# Designing a minibinder against a Hyphomicrobiales thioesterase

The target is a thioesterase from Hyphomicrobiales.

Target sequence: MAVEARRLEPVDGVFGIAAASRVLIETLPSWMQELGLLVEAVEAGRPASAPPDWQPGAIVRLPFSVRLARGGIVCSQALMAAADTAMALACAAVWNGQRPTSAVDQTIHFLRPANVDILADARIVRIGRNTVFGRVSLSSAVDGREIGMVSTAYAIL

Starting binder sequence: SGLTEKETQKVERFVVEKAQKLGKEIFNEAFDILSSGFTAREKFINVALTLQESGQMEVLAELLELVKELSPETYEAIVEALNN

Predicted starting complex, target first:
């Protein structure tokens, strides 16, 4: 079967960029849609080249926009929205679908200002019986400098 | 050989971004194809056929240019499908 380009019946899909993008389009309210968040990557399963400390997650791009800037710098509200969205997608990737959750705690530290596209790299740290613990690294898409760091906890409902 | 995981994701991001601007029917069909269990080759052949059938020739040309840069083998498979 290795050379056949088409199959009569596809197998079940994997939660990837298209599935994650559909989640954004279908579930975010209209004002969140205006942020223009894009799915940069989904890592539901361990990649072949993954480092030893790899964790499952998702990466969201927040495009730079003067509408989202204060004094030419990306506003903190947009950064927090990107981080929270990336965590929701990281969870969906691990669960191969969405489950209801409620935020318990989200802590963000703003390390550097930025006037470029931001990558929100969300990772699942631990899934307990009733809780998800996560981490999001906010970085410059241009040079990789860390813009912020986020620690999250969600209750699984 | 074919597209790597990172190259596949790059083409998928391109398709998602373009499909959002092309209308509800094309958007839904492209997302269903990309969310399927098809191989990367099968996915991009079917996306290309969808674009051709819907008359989206500019986006199709952009897709072909991107795939050709990343995997000439995958590009040739798509072109062959478009001509049949």
């Amino acid at each position: 079967m290795a050379v056949e380009a088409r199959r009569l019946e596809p197998v079940d899909g994997v939660f990837g960029i298209a599935a994650a993008s559909r989640v954004l389009i279908e579930t975010l309210p209209s004002w969140m849609q205006e942020l223009g968040l894009l799915v940069e990557a989904v890592e539901a399963g361990r990649p072949a080249s993954a480092p030893p400390d790899w964790q499952p997650g998702a990466i969201v791009r927040l495009p730079f926009s003067v509408r989202l800037a204060r004094g030419g710098i990306v506003c903190s509200q947009a950064l927090m929205a990107a981080a929270d969205t990336a965590m929701a997608l990281a969870c969906a990737a691990v669960w191969n679908g969405q489950r209801p959750t409620s935020a318990v705690d989200q802590t963000i530290h703003f390390l550097r200002p930025a006037n470029v596209d931001i990558l929100a790299d969300a990772r699942i740290v631990r899934i307990g019986r009733n809780t998800v613990f996560g981490r999001v690294s906010l970085s410059s898409a241009v040079d990789g400098r860390e813009i912020g760091m986020v620690s999250t906890a969600y209750a699984i409902l | 050989s074919g597209l790597t995981e990172k190259e596949t994701q790059k083409v998928e991001r391109f398709v998602v971004e373009k499909a959002q601007k092309l209308g509800k029917e094309i958007f839904n069909e492209a997302f269903d194809i990309l969310s399927s269990g098809f191989t990367a080759r099968e996915k991009f052949i079917n996306v290309a056929l969808t674009l051709q059938e819907s008359g989206q020739m500019e986006v199709l040309a952009e897709l072909l240019e991107l795939v050709k840069e990343l995997s000439p083998e995958t590009y040739e498979a798509i072109v062959e499908a478009l001509n049949n």

All structures here are computed, and every effect on binding is a prediction that no experiment has checked.

1. Changing Glu5 to Gln, in the binder's first helix, makes predicted affinity higher. The starting design cannot be placed reliably on the target, whereas the variant settles with Gln5 grazing target Val42, Glu43, Gly45 and Pro47. Removing a negative charge near Glu43 may relieve repulsion. This variant becomes the parent, the design on which further substitutions are made.

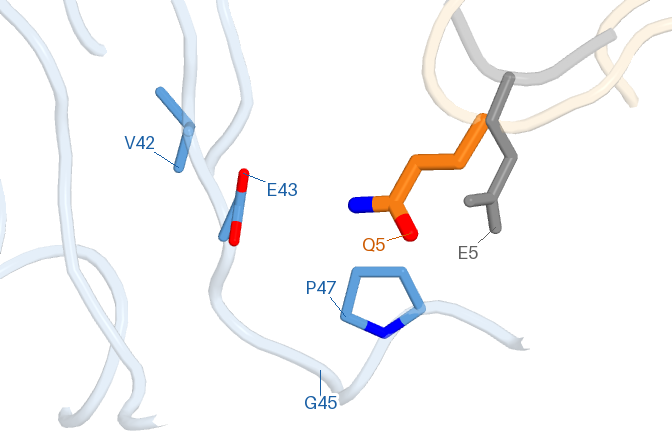
Glu5 to Gln beside target Val42, Glu43, Gly45 and Pro47, with the old side chain gray, the new one orange and target residues blue. Dashes in these pictures mark polar contacts in a single prediction; only those that persist from model to model count as bonds in the text.

2. Phe27 to Ile in helix 2 and Gly37 to Arg in the following loop give a far better predicted binder, and both are kept. Gly37 makes a backbone-to-backbone hydrogen bond with target Asp12. Arginine also bonds to that backbone and adds a long side chain that rests against target Val11 and Val14. Position 27 trades packing against target Ile25 for a light touch on Arg22. The added loop contact looks the likelier source of the gain, but neither substitution is tested alone.

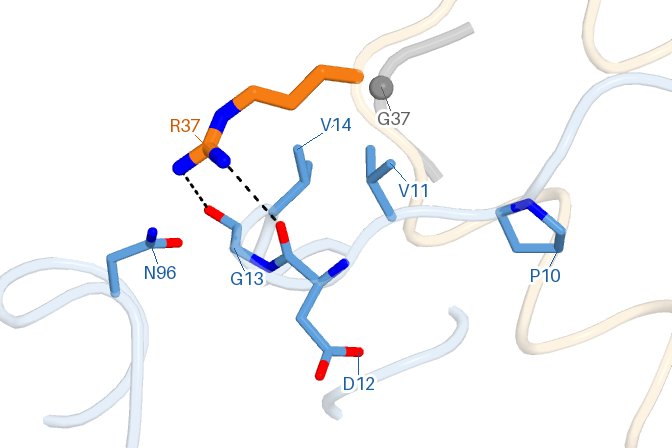
Gly37 to Arg, with target Pro10 through Val14 and Asn96.

3. This step combines Gln9 to Ser in helix 1, Glu29 to Phe and Phe31 to Leu in helix 2, and Leu49 to Phe in helix 3. Predicted affinity is much lower, so the parent stays. Serine loses Gln9's hydrogen bond to the target's Val42 backbone and scarcely reaches target Ile17. Phe31 spans target Ala18, Ser21, Arg22 and Ile25, while leucine retains only Ala18 and Arg22. Phe29 skims target Arg7 as glutamate does, and Phe49 meets target Arg6. The binder also shifts, taking its Val16 and Leu34 off target Ala18. The smaller side chains at 9 and 31 plausibly cost more than the new contacts repay.

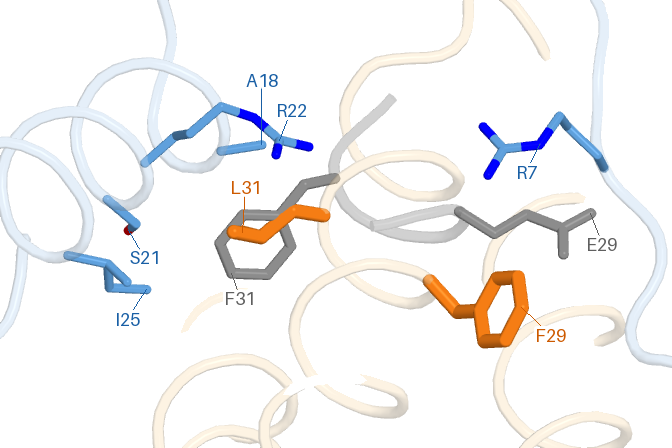
Phe31 to Leu and Glu29 to Phe, with target Arg7, Ala18, Ser21, Arg22 and Ile25.

4. With Val16 to Arg, Glu29 to Arg, Ser35 to Leu and Leu49 to Asp, spread over the first three helices, the design is expected to be a much weaker binder and is dropped. It has no dependable bound arrangement to inspect. In the parent, Val16 sits against target Ala18 while the other three make only glancing contact, so a long, charged arginine at that small nonpolar spot is one possible cause.

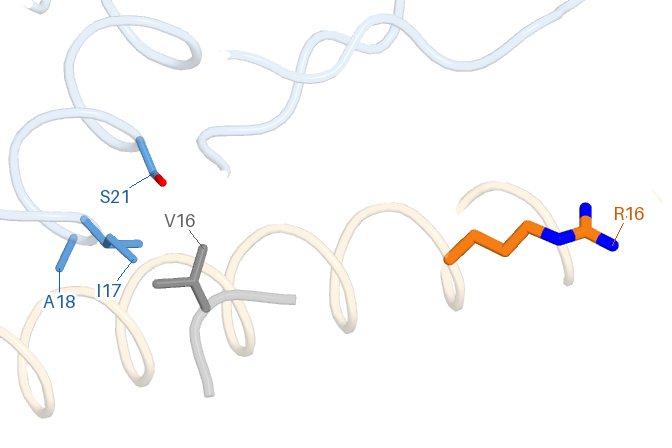
Val16 to Arg, overlaid on the parent's pose near target Ile17, Ala18 and Ser21.

5. Arg13 to Gln and Val16 to Leu, both in helix 1, are together predicted to be very harmful and are not kept. The parent's Arg13 lies along target Ile17 and Glu40 and hydrogen-bonds to the Glu40 backbone, but the variant no longer docks convincingly. Glutamine may lack the reach and charge for this site, or leucine may crowd target Ala18.

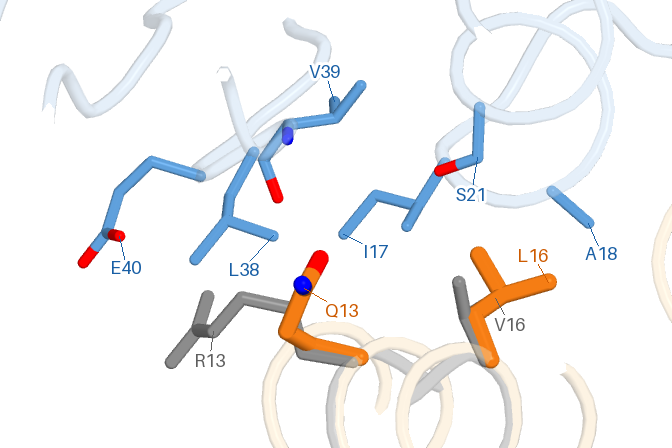
Arg13 to Gln and Val16 to Leu, overlaid on the parent's pose with target Ile17, Ala18, Ser21 and Leu38 through Glu40.

6. Lys6 to Glu in helix 1 and Asn28 to Asp in helix 2 yield a better predicted binder, which becomes the parent. Lys6 has no consistent partner, whereas Glu6 hydrogen-bonds to target Ser49. Asp28 preserves a backbone hydrogen bond with target Arg22, and its negative charge may suit that arginine, although the target's like-charged Glu26 is also close. Either substitution could account for the gain.

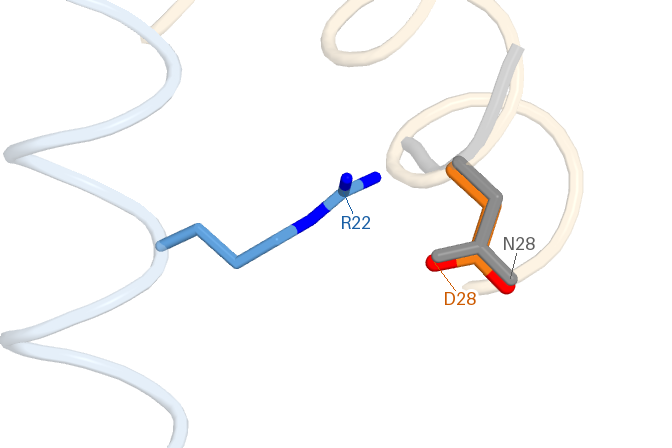
Asn28 to Asp beside target Arg22.

7. Ile78 to Val, in helix 5, makes predicted affinity much lower, and isoleucine stays. Neither side chain has lasting contact with the target. Elsewhere, binder Gln9 gains contact with target Ala41, but hydrogen bonds disappear from Glu6 to target Ser49 and from Arg37 to the target's Gly13 backbone. Altered packing inside the binder might be responsible, though direct contacts do not explain so large a drop.

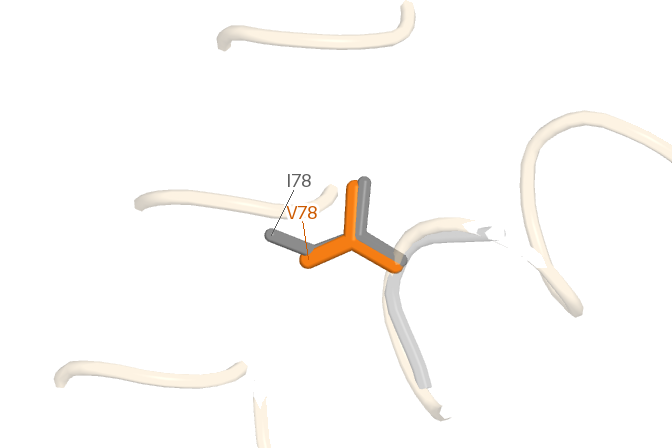
Ile78 to Val, with the parent overlaid on the new pose and no target residue close enough to draw.

8. Gln20 to Ile and Leu22 to Asn, in helix 1, produce a far poorer predicted binder, which is set aside. Position 20 leans on target Ile25 either way, and position 22 stays out of the interface, yet binder Arg37 loses packing against target Asp12 and Val14. Asparagine is more polar than leucine and less suited to a helix, so it may unsettle the fold.

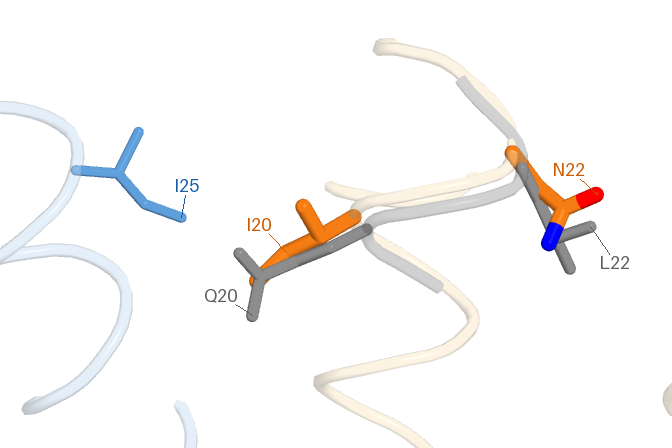
Gln20 to Ile and Leu22 to Asn, with target Ile25.

9. Next come Phe38 to Leu in the loop, Leu49 to Lys in helix 3, and Thr74 to Ile and Asn83 to Ser in helix 5. The set is predicted to be helpful and is carried forward. None of these positions engages the target steadily before or after, and binder Arg37 even loses packing against target Asp12 and Val14. The contacts leave the gain unexplained. They do suggest that the same loss is not enough to explain step 8.

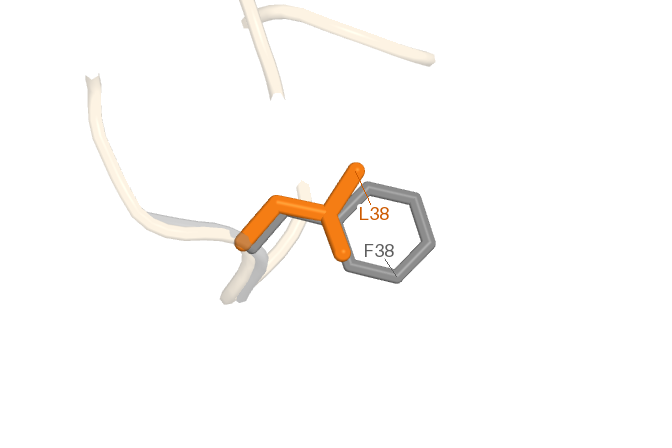
Phe38 to Leu, with no target residue near enough to show.

10. Predicted affinity after Glu12 to Leu in helix 1 and Phe31 to His in helix 2 is far lower, so both are discarded. The variant's placement is uncertain. In the parent, Glu12 rests on target Ile17 and Phe31 covers the target helix from Ala18 to Ile25. A smaller, more polar ring may fit that surface poorly, although Leu12 could also contribute.

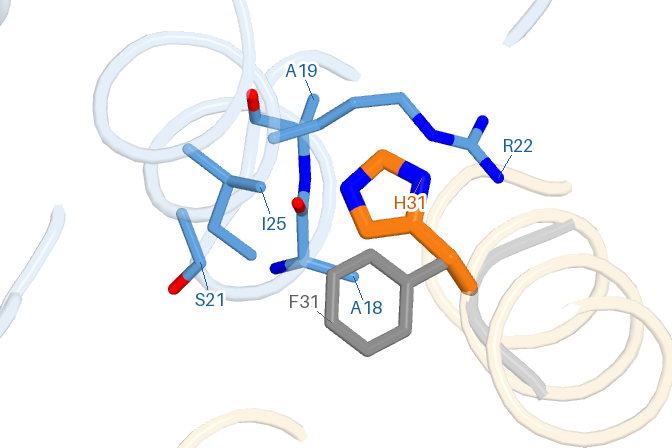
Phe31 to His, overlaid on the parent's pose with target Ala18, Ala19, Ser21, Arg22 and Ile25.

11. Asp28 to Lys in helix 2 and Arg37 to Lys in the loop are expected to make a much weaker binder, leaving the parent unchanged. In this parent, Asp28 has both a salt bridge and a backbone hydrogen bond with target Arg22. Lys28 loses both and brings a like charge. Lys37 stays positive but only brushes target Asp12 through Val14, without arginine's bond to the Gly13 backbone. Charge reversal and the missing guanidinium group may both matter.

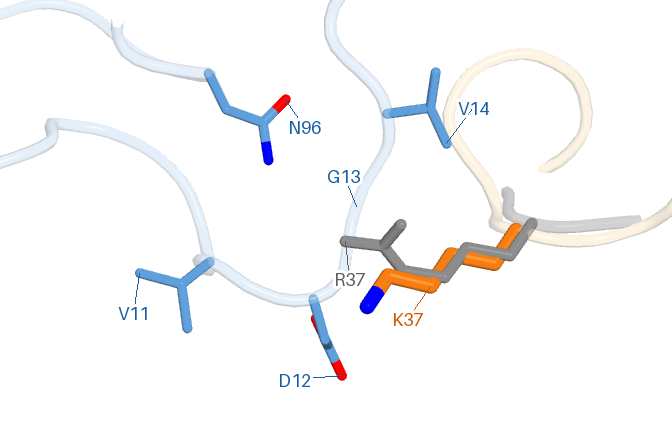
Arg37 to Lys, with target Val11 through Val14 and Asn96.

12. Phe31 to Trp, Leu34 to Ile, Ser36 to Ala and Arg37 to Leu, along helix 2 and its loop, give a much poorer predicted binder. No trustworthy complex emerges, and none of them is kept. Tryptophan may be too large for Phe31's site, isoleucine changes the shape presented to target Ala18, and a leucine side chain cannot hydrogen-bond to target Gly13. The parent's Ser36 only skims target Val14.

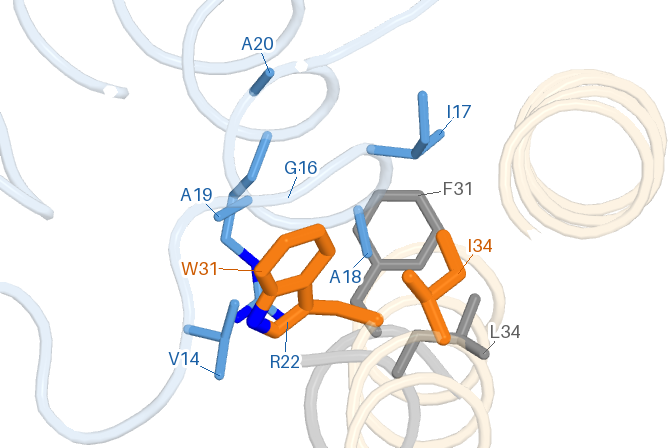
Phe31 to Trp and Leu34 to Ile, overlaid on the parent's pose with target Val14, Gly16 through Ala20 and Arg22.

13. This step joins Glu12 to Lys and Gln20 to Asn in helix 1 with Asp32 to Asn in helix 2 and Arg37 to Trp in the loop. The combination is predicted to be very harmful and is rejected. Its binding mode is unresolved, but the parent offers clues. Neutral asparagine cannot reproduce Asp32's salt bridge to target Arg22, and the other substitutions alter the partners of target Ile17, Ile25 and Gly13.

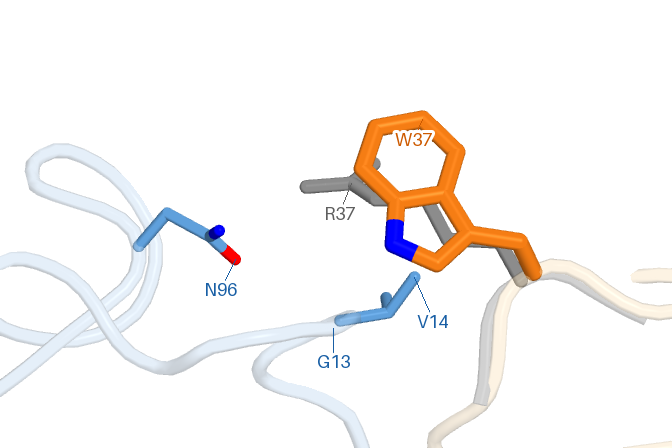
Arg37 to Trp, overlaid on the parent's pose near target Gly13, Val14 and Asn96.

14. Leu34 to Asn in helix 2 and Arg37 to Met in the loop leave predicted affinity much lower, and the parent stands. The variant finds no reliable position on the target. Asparagine would put a polar group against the methyl of target Ala18, while methionine offers length without arginine's hydrogen-bond donors. Either could undermine the fit.

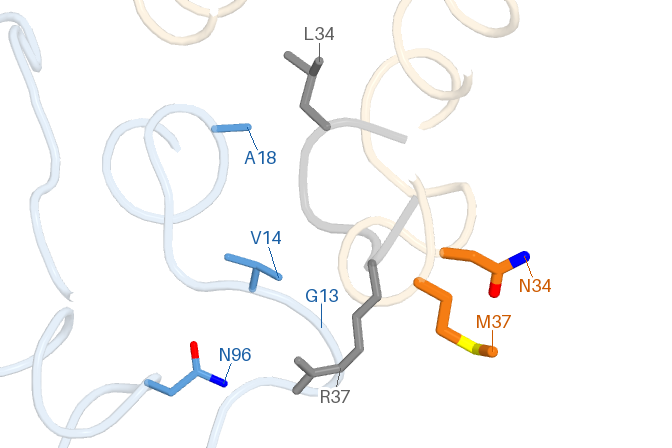
Arg37 to Met and Leu34 to Asn, overlaid on the parent's pose with target Gly13, Val14, Ala18 and Asn96.

15. Asp28 to Glu and Ser35 to Ile, both in helix 2, make a poorer predicted binder and are not adopted. Ile35 keeps the backbone-to-backbone bond with target Val14 and adds packing against target Gly13, Ala18, Ala19 and Arg22. Glu28, however, loses the salt bridge and hydrogen bond with Arg22 despite keeping its charge. Side-chain length may matter at 28, or the bulk at 35 may be less useful than it looks.

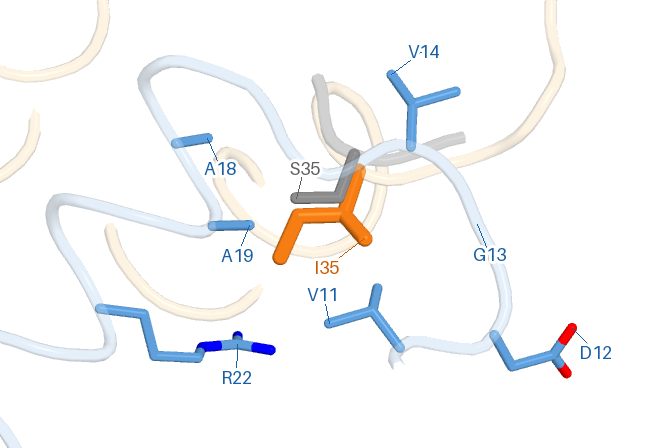
Ser35 to Ile, with target Val11 through Val14, Ala18, Ala19 and Arg22.

16. With Phe31 to Leu in helix 2 and Arg37 to Ser in the loop, the design is expected to be a far weaker binder, so the parent is retained. Leucine again misses target Ser21 and Ile25, and serine meets target Asp12 but loses the Gly13 bond. Binder Ile27 gains contact with Ile25, but Val16 leaves target Ala18, Asp28 loses its salt bridge, and Ser35 loses its bond to target Val14. The smaller pair appears to loosen the surrounding interface.

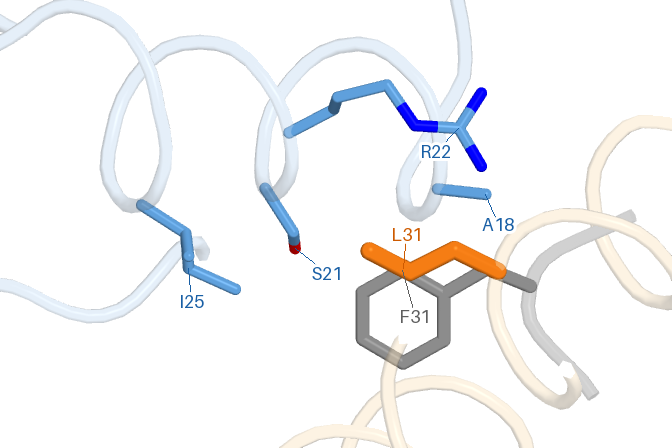
Phe31 to Leu, with target Ala18, Ser21, Arg22 and Ile25.

The best design overall comes from step 9 and also carries the substitutions from steps 1, 2 and 6. It is a far better predicted binder than the start, with a confidently modeled interface.

Final binder sequence: SGLTQEETQKVERFVVEKAQKLGKEIIDEAFDILSSRLTAREKFINVAKTLQESGQMEVLAELLELVKELSPEIYEAIVEALSN

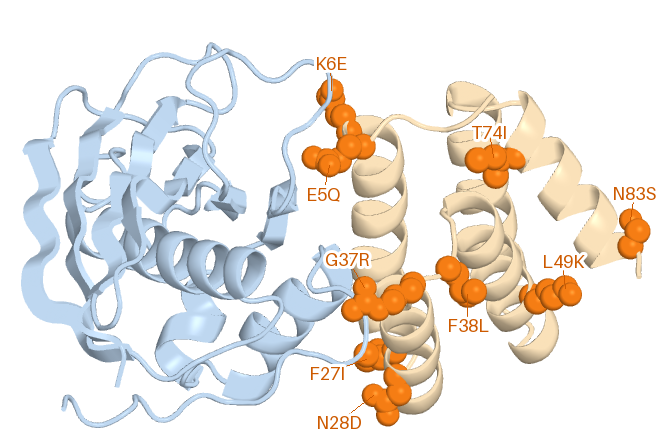
The final complex, with the target pale blue, the binder pale orange and side chains that differ from the start as orange spheres.

The predictions favor a binder that covers the target helix from Ile17 to Ile25 and hydrogen-bonds to nearby backbone. Phenylalanine at binder position 31 spans that helix, with nonpolar Val16 and Leu34 against target Ala18 and Gln20 against target Ile25. The binder's long polar Gln9, Glu12 and Arg13 gather around target Ile17, with Gln9 and Arg13 reaching the backbone of target Val42 and Glu40. Aspartates at 28 and 32 pair with target Arg22. At the target loop, the backbone of binder Ser35 bonds to Val14, and Arg37 bonds to Gly13. Neutral glutamine is favored over glutamate at binder position 5.

The predictions argue against replacing Phe31 or Arg37, shortening Gln9 or Arg13, enlarging Val16, making Leu34 polar, or changing either aspartate. Each of those cautions is inferred from combined substitutions. Positions away from the interface also need care, since trimming binder Ile78 to valine alone sharply lowers predicted affinity.